Target, small ribosomal subunit protein bS6 from Calditrichota: MAIYETIFILDSLLSPKEIDAAIERFSGIIKENGGSIRKVDKWGKKRLAYEIQKKQYGFYAAIEFEGTGNIPKELESEYNFNDNVLRYLTYRYDKHKLKAMELQEKEAAQKAEPAAPAPEPEPAAQEETVATEAAPEQQEQKEGEE

Starting design, a 76-residue helical minibinder: GPEERAALLIAAGREILARQLRRMKASEEERRFIRAAAERFVERLRREPGNEELAREYRIFLVFPEGAYAEYLRAQ

The two are predicted to dock like this:
């Protein structure tokens, strides 16, 4: 399991609804292959430095996800097939530094935790129920030594 | 934190850039320009590691590095 970010530029002629559908499709590919979405960012429409496929603008978005190394290949296959994707890039975070960062975040959260239980719009929430059960912070117990 | 995330991006960005340059049909002049632009991003990210807008701009550059060279040529 590793952390990845996939960044893509969509045809700016797509409507907001079509842009959201594309993002949902790419997120679905990630989930179907055993990954989980960490963050979705829409960076918005930006003028391209030169035309790509005769387009002067593109819509930039990014998905950060956790998963196995086959997911980037599945995404690239989808991007290559999809005429609305003008450019794309998927890359992996350095696992050593990621591990160190996560440890620091856990320690900081424990010091600053005011006992606020997982408020978060547990979108997964609607994944049935879990919305609220959210144990505060999973294994915040720190038994997860490395 | 944001500093560590920026450092992760910097480390990954060098591998990304090498991959992008290998895929590109680019002159030596264009390749040198793109490498120099990338190093300027890295220097700024090191000075401002919590600057999320700068980190985003670097990622936008990495997705489409030939665009930076095209803008440079247009300004000549």
């Amino acid at each position: 399991m590793a952390i990845y970010e996939t960044i893509f530029i969509l045809d700016s002629l797509l409507s907001p609804k079509e842009i959201d559908a594309a993002i949902e499709r790419f997120s679905g590919i990630i989930k179907e292959n055993g990954g989980s979405i960490r963050k979705v960012d829409k960076w918005g429409k930006k003028r391209l430095a030169y035309e790509i496929q005769k387009k002067q603008y593109g819509f930039y978005a990014a998905i950060e996800f956790e998963g196995t190394g086959n997911i980037p290949k599945e995404l690239e296959s989808e991007y290559n097939f999809n005429d609305n994707v003008l450019r794309y890039l998927t890359y992996r975070y350095d696992k050593h530094k990621l591990k160190a960062m996560e440890l620091q975040e856990k320690e900081a959260a424990q010091k600053a935790e005011p006992a606020a239980p997982a408020p978060e719009p547990e979108p997964a929430a609607q994944e049935e129920t879990v919305a609220t059960e959210a144990a505060p912070e999973q294994q915040e117990q720190k038994e997860g030594e490395e | 934190g944001p500093e560590e995330r920026a450092a992760l991006l910097i480390a990954a960005g060098r591998e990304i850039l090498a991959r992008q340059l290998r895929r590109m049909k680019a002159s030596e002049e264009e390749r040198r320009f793109i490498r120099a632009a990338a190093e300027r991003f890295v220097e700024r990210l090191r000075r401002e590691p919590g600057n999320e807008e700068l980190a985003r701009e670097y990622r936008i550059f990495l997705v489409f590095p030939e665009g930076a060279y095209a803008e440079y040529l247009r300004a000549q």

The site centred on the target's β-sheet, where Ile7, Ile9, Trp43, Tyr60, Leu89 and Tyr91 formed a hydrophobic surface bordered by Glu5, Glu64 and Arg87. Binder helix 3 lay on this sheet, helix 1 reached toward the target helix bearing Leu98, and helix 4 met the target loop around Tyr50. All structures and binding effects here were computationally predicted, not measured. Each design was compared with the baseline, the best design up to that point.

## Design 1: Ile60Pro

Ile60Pro replaced a helix 3 residue that rested against target Trp43, Lys46 and Tyr60. The variant was predicted to bind far more loosely. Proline still touched target Trp43 and Tyr60, but the binder sat differently, probably because proline, lacking a backbone NH, disturbed the helix.

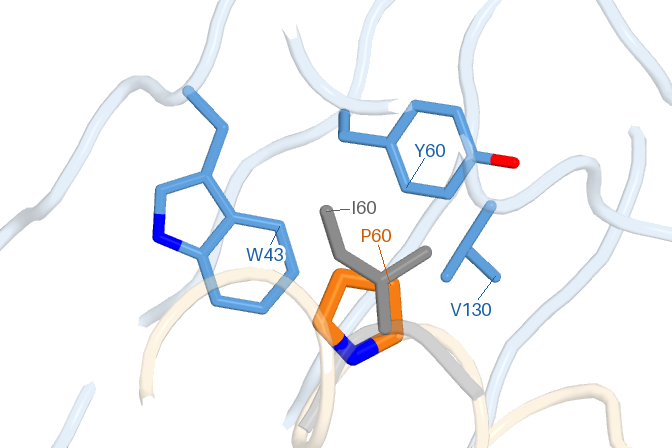
Ile60Pro, with the old side chain gray, the new one orange, and target residues, including Trp43 and Tyr60, blue. Here and below, any dashes link polar atoms that lie close in one sampled model; a bond that most other predictions lack is treated as absent in the text.

## Design 2: Glu71Gln

Glu71Gln neutralized a helix 4 residue that only grazed target Ala49. The mutation was binding-neutral in the prediction. Glutamine settled against that alanine, and binder Glu4 and Glu15 reached target Lys95 and Lys97, contacts that apparently added little.

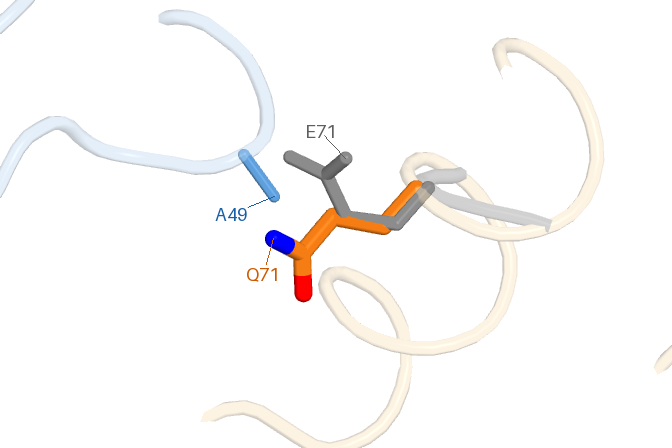
Glu71Gln beside target Ala49.

## Design 3: Val63Asn

Val63Asn put an amide where helix 3 met target Ile7, Ile9 and Leu89. The design became a much weaker predicted binder and could not be placed reliably. Asparagine would presumably have to shed water here without finding hydrogen-bond partners among those side chains.

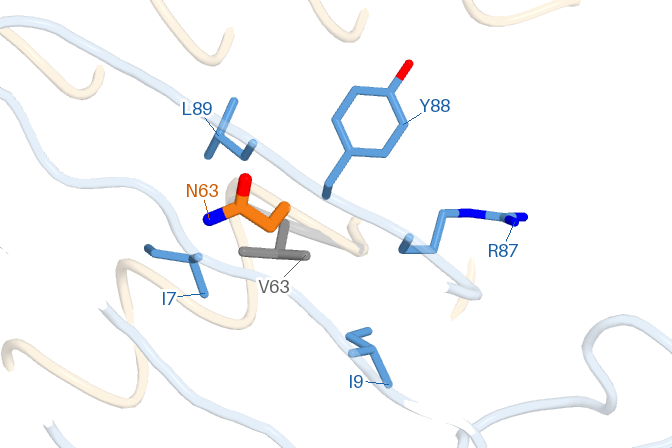
Val63Asn overlaid on the baseline pose, near target Ile7, Ile9 and Leu89.

## Design 4: Glu66Val

Glu66Val replaced a helix 4 glutamate that lay against target Tyr50 and paired with target Arg87. With valine in place, modelled binding was worse. The tyrosine contact survived, but the salt bridge disappeared, the likely cause, and binder Leu9 slipped off target Tyr91.

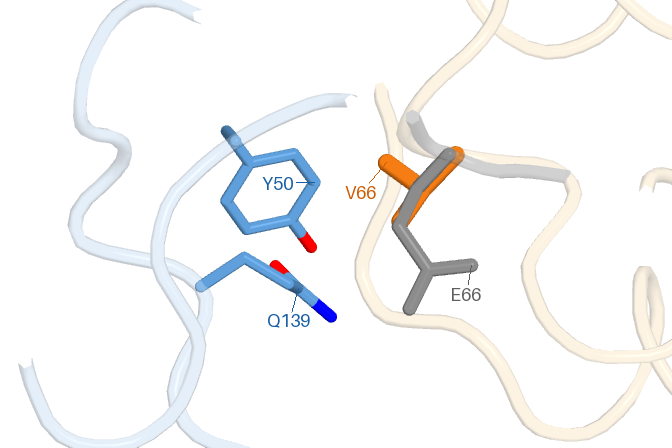
Glu66Val with target Tyr50 and Gln139.

## Design 5: Ile60Val

Ile60Val shortened the side chain touching target Trp43, Lys46 and Tyr60. The predicted outcome was a wash. Valine kept only the two aromatic partners, just as proline had, suggesting that the lysine contact was dispensable and proline's problem lay in the backbone.

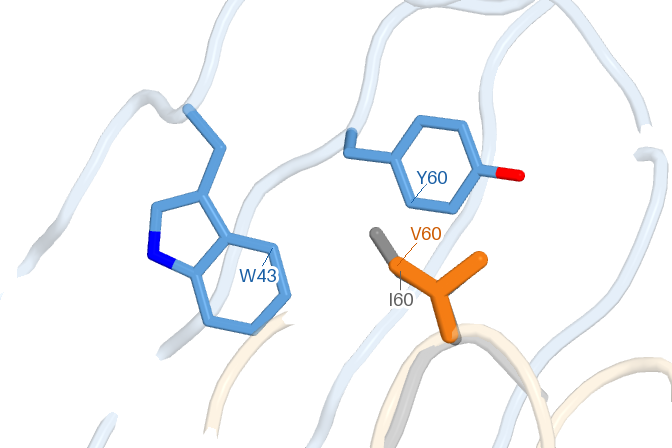
Ile60Val with target Trp43 and Tyr60.

## Design 6: Leu9Ile

Leu9Ile moved the branch point of a helix 1 side chain resting on target Tyr91. The variant was predicted to bind more loosely. Isoleucine merely brushed target Ala100, while binder Arg5 lost target Glu64 and binder Leu8 lost target Tyr93 and Leu98. Branching beside the backbone may have displaced helix 1, and new contacts with target Leu103 and Gln104 evidently did not compensate.

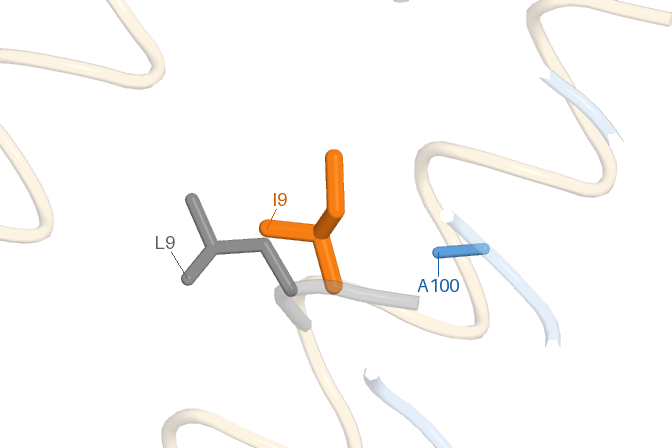
Leu9Ile near target Ala100.

## Design 7: Gln20Met

Gln20Met changed a helix 1 residue with no consistent target contact. It helped predicted binding, and this design became the baseline. Methionine had no regular partner either, but the pose shifted, bringing binder Glu4, Ile10 and Glu15 to target Lys95, Met101 and Lys97, respectively. The effect seemed indirect, and the contacts did not clearly explain it, since both lysine contacts had appeared in design 2 without benefit.

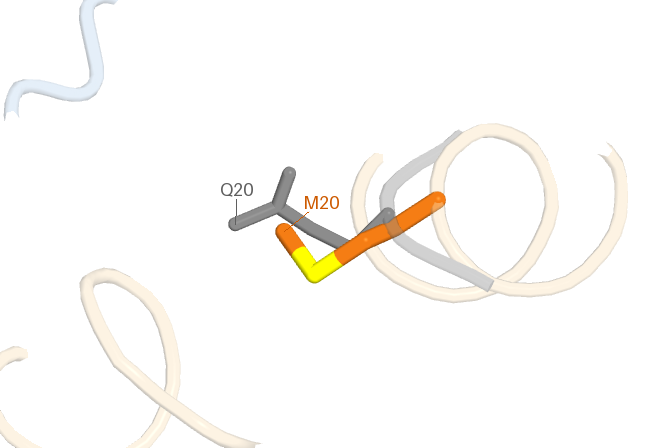
Gln20Met, with no target residue close enough to be drawn.

## Design 8: Ala12Trp + Glu15Gln + Glu66Ile

Binder Ala12 sat against target Tyr91, while binder Glu15 and Glu66 formed salt bridges with target Lys97 and Arg87. Ala12Trp + Glu15Gln + Glu66Ile produced a much weaker predicted binder with no dependable pose. Crowding by tryptophan and the removal of both charges could each have contributed.

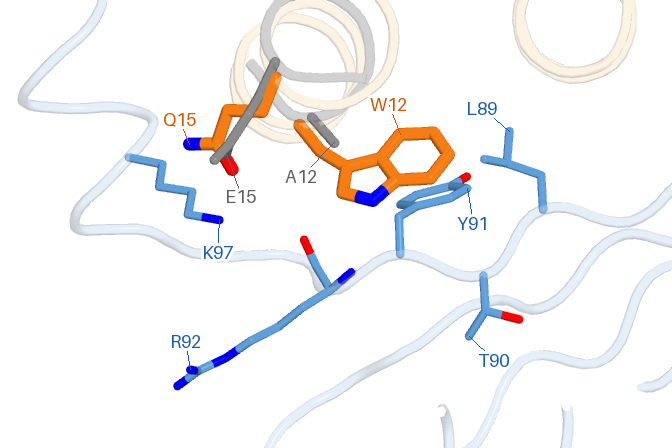
Ala12Trp and Glu15Gln overlaid on the baseline pose, near target Leu89, Tyr91 and Lys97.

## Design 9: Ala11Val + Met20Gln + Gly67Gln

Binder Ala11 touched target Leu98 and Met101, binder Met20 had no regular partner, and Gly67 in binder helix 4 skimmed target Ala49 and Tyr50. With Ala11Val + Met20Gln + Gly67Gln, modelled binding was better, and all three were carried into the new baseline.

Valine kept alanine's partners and added target Lys97. Binder Gln67 lay against target Leu48 and Tyr50 and hydrogen-bonded to the backbone of target Ala49 and Tyr50. Both larger side chains plausibly filled unused space, with the amide suiting a loop's exposed peptide groups. Position 20 had simply reverted, and no mutation could be credited individually.

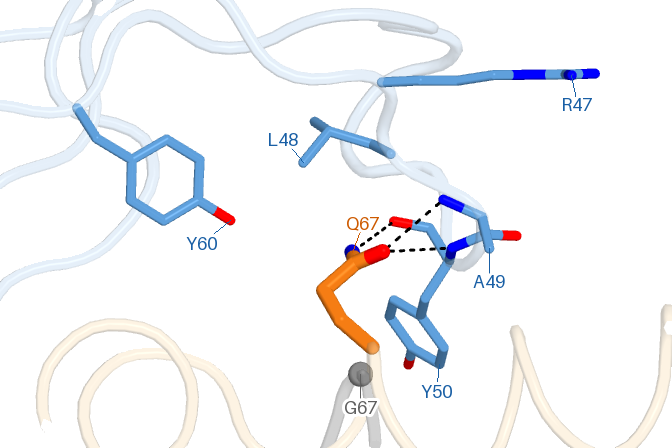
Gly67Gln with target Arg47, Leu48, Ala49, Tyr50 and Tyr60.

## Design 10: Phe64Arg

Phe64Arg altered a binder loop residue nestled among target Ile9, Leu48, Tyr50, Ile52 and Arg87. The predicted outcome was a large loss. Arginine hydrogen-bonded to the backbone of target Tyr50, but brought its charge close to target Arg87 and gave up target Ile9 and Leu48. Repulsion in a largely hydrophobic pocket was the likely cost.

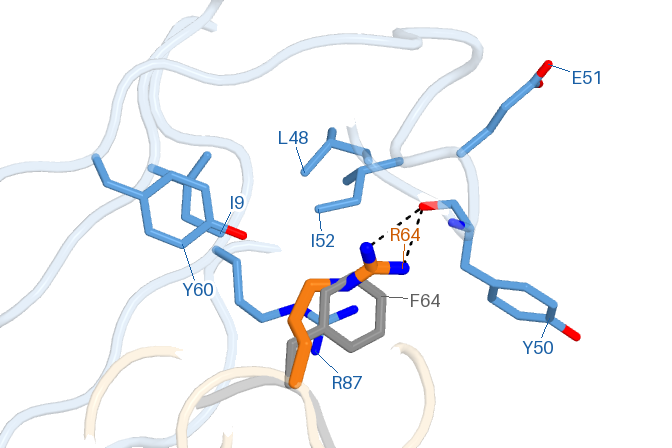
Phe64Arg among target Ile9, Leu48, Tyr50, Ile52 and Arg87.

## Design 11: Leu9Ala + Arg59Glu + Glu66Phe

Binder Leu9 now only grazed target Tyr91. Binder Arg59 lay across target Ile7 and Trp43 and paired with target Glu5, while binder Glu66 held target Tyr50 and Arg87. The Leu9Ala + Arg59Glu + Glu66Phe variant was predicted to bind far more loosely, and no reliable pose emerged. Removing both salt bridges and facing target Glu5 with another acid offered a plausible explanation.

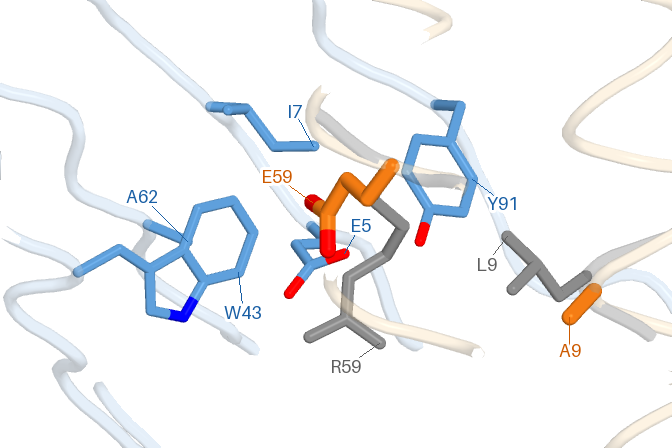
Arg59Glu and Leu9Ala overlaid on the baseline pose, near target Glu5, Ile7, Trp43 and Tyr91.

## Design 12: Ala18Tyr + Ile60Val + Leu62Ile

Binder Ala18 had no lasting target contact, binder Ile60 touched target Trp43, Lys46 and Tyr60, and binder Leu62 brushed target Leu89. Ala18Tyr + Ile60Val + Leu62Ile severely hindered predicted binding. The binder took a different pose, with only valine of the three in steady contact, on target Trp43 and Tyr60. Ile60Val alone had been neutral earlier, so the other mutations may have upset the binder's own packing.

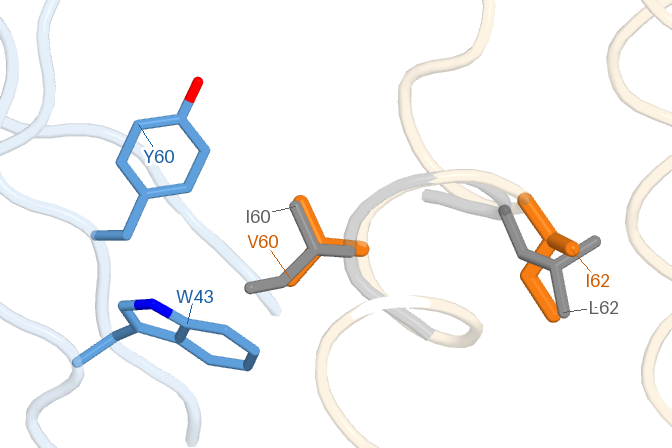
Ile60Val and Leu62Ile with target Trp43 and Tyr60.

## Design 13: Val11Ile + Arg14Lys + Val63Trp

Binder Val11 touched target Lys97, Leu98 and Met101, binder Arg14 paired with target Glu105, and binder Val63 sat among target Ile7, Tyr60, Tyr88 and Leu89. Val11Ile + Arg14Lys + Val63Trp made a far weaker predicted binder. In a new pose, isoleucine met target His96, lysine lost the salt bridge, and tryptophan lay over target Glu5, Ile7, Trp43 and Leu89. The indole may have been too bulky, although it was not tested alone.

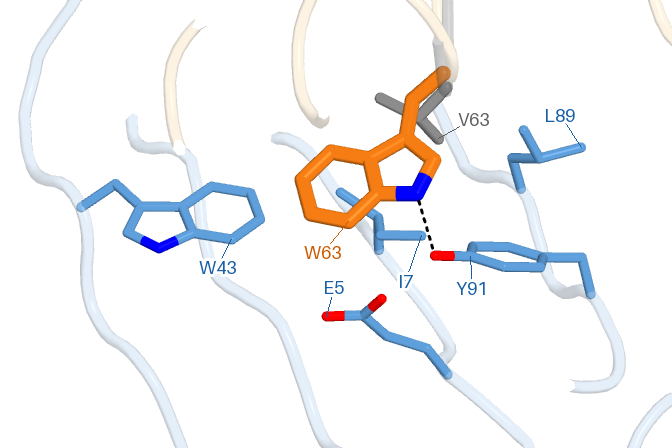
Val63Trp with target Glu5, Ile7, Trp43, Leu89 and Tyr91.

## Design 14: Phe64Asn

Phe64Asn removed the ring lodged among target Ile9, Leu48, Tyr50, Ile52 and Arg87. With asparagine in place, modelled binding was about the same. It still touched target Ile9 and Tyr50 and hydrogen-bonded to target Tyr50 and Tyr60, perhaps offsetting the lost packing without arginine's charge penalty.

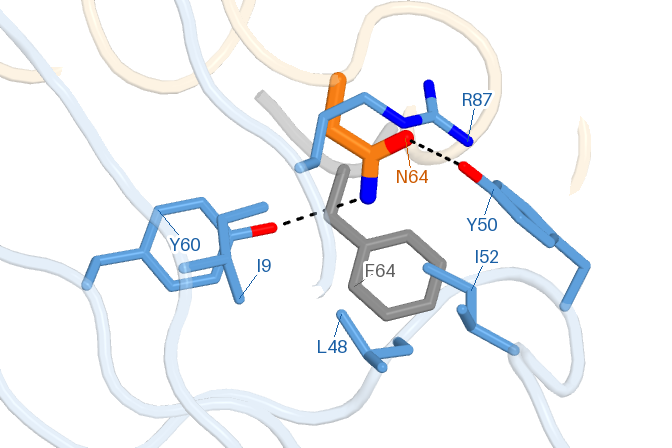
Phe64Asn with target Ile9, Tyr50, Tyr60 and Arg87.

## Design 15: Leu8Asp + Val11Met + Ala70Val

Binder Leu8 touched target Asp94, Lys95 and Leu98; binder Val11, target Lys97, Leu98 and Met101; and binder Ala70, target Ala49 and Tyr50. The predicted outcome for Leu8Asp + Val11Met + Ala70Val was a large loss. Binder position 70 kept its partners, but positions 8 and 11 disengaged, and binder Glu15 lost target Lys97. This pointed to trouble along helix 1, possibly from placing a carboxylate beside target Leu98.

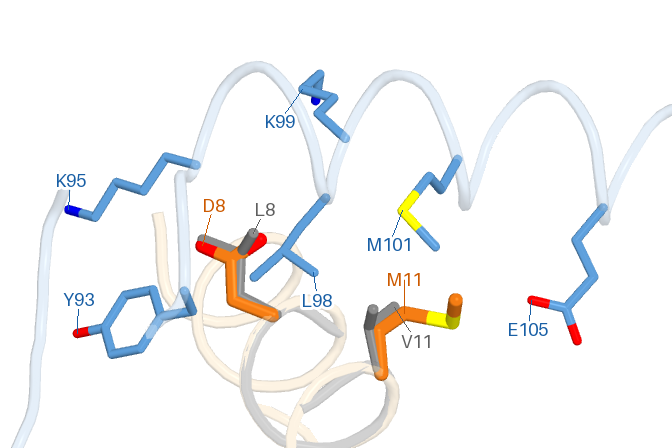
Leu8Asp and Val11Met with target Tyr93, Lys95, Leu98 and Met101.

## Design 16: Glu4Met

Glu4Met replaced the helix 1 residue salt-bridged to target Lys95. The variant was predicted to bind about as before. Methionine only brushed target Leu98, so this peripheral charge pair was probably worth little.

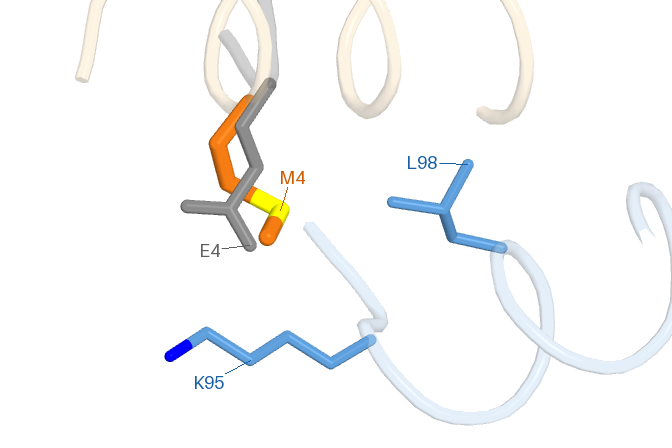
Glu4Met with target Lys95 and Leu98.

## Design 17: Glu4Ala + Arg56Asp + Gln67Phe

Binder Glu4 paired with target Lys95, binder Arg56 lay on target Trp43, and binder Gln67 engaged target Leu48, Ala49 and Tyr50. Glu4Ala + Arg56Asp + Gln67Phe greatly hindered predicted binding. Alanine found no partner, aspartate hydrogen-bonded to target Trp43 but approached target Asp41, and phenylalanine retained only target Leu48. Repulsion between the acids and the lost loop hydrogen bonds were both plausible causes.

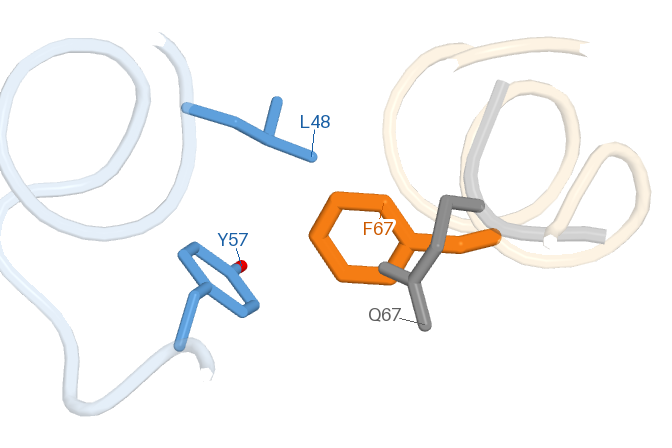
Gln67Phe with target Leu48 and Tyr57.

## Design 18: Val63Gln

Val63Gln changed the residue seated among target Ile7, Tyr60, Tyr88 and Leu89. The design became a much weaker predicted binder, with no trustworthy placement. As with asparagine, a polar amide seemed ill suited to this hydrophobic centre.

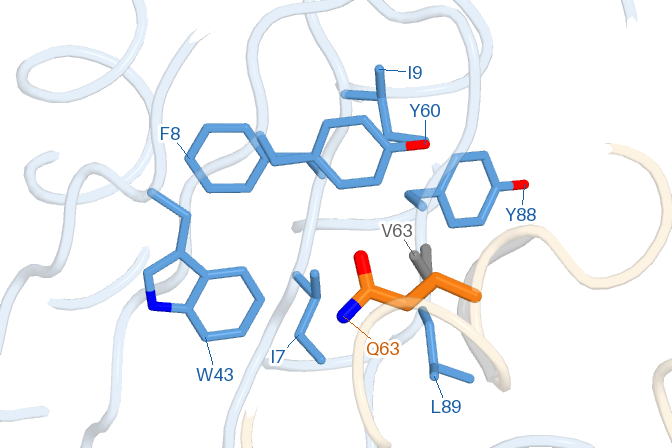
Val63Gln overlaid on the baseline pose, near target Ile7, Ile9, Tyr60, Tyr88 and Leu89.

## Design 19: Ile60Asn

Ile60Asn put an amide where isoleucine touched target Trp43, Lys46 and Tyr60. With it in place, modelled binding was essentially unchanged. Asparagine retained both aromatic partners, suggesting that this position was more accessible to water than binder position 63.

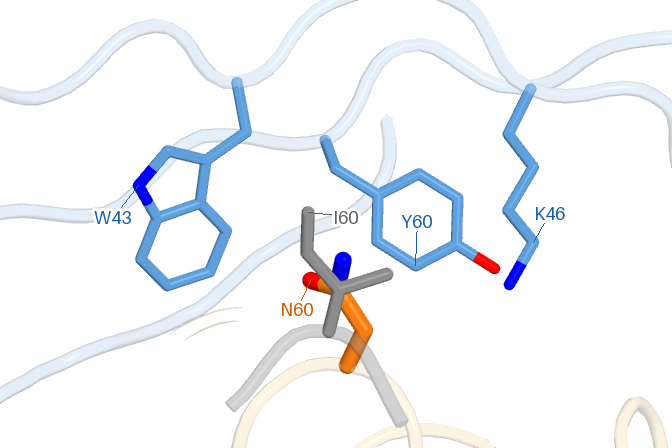
Ile60Asn with target Trp43, Lys46 and Tyr60.

## The resulting binder

Design 9 was best overall, with far better predicted binding than the start, from which it differed by Ala11Val + Gly67Gln.

Its sequence: GPEERAALLIVAGREILARQLRRMKASEEERRFIRAAAERFVERLRREPGNEELAREYRIFLVFPEQAYAEYLRAQ

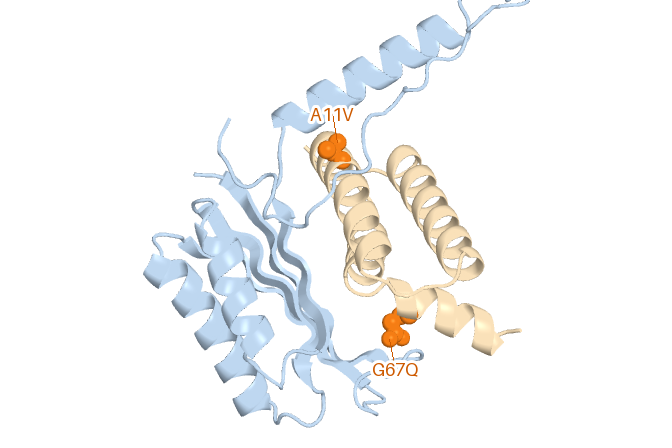
The whole complex, with the target pale blue, the binder pale orange, and binder Val11 and Gln67 as orange spheres.

## What this target wants

At the sheet, the predictions favored a compact hydrophobic residue at binder position 63, where valine far outperformed either amide. Position 60 accepted isoleucine, valine or asparagine, and position 64 phenylalanine or asparagine. Around the rim they favored complementary charges, most clearly binder Glu66 against target Arg87, and probably binder Arg59 against target Glu5.

On the flanks, the favored binder offered the target helix aliphatic Leu8 and Val11, and offered the target loop's backbone a hydrogen-bonding Gln67, although that evidence came from combined mutations. The predictions argued against proline at binder position 60, isoleucine for leucine at 9, polar or possibly bulky residues at 63, and a positive charge at 64 beside target Arg87.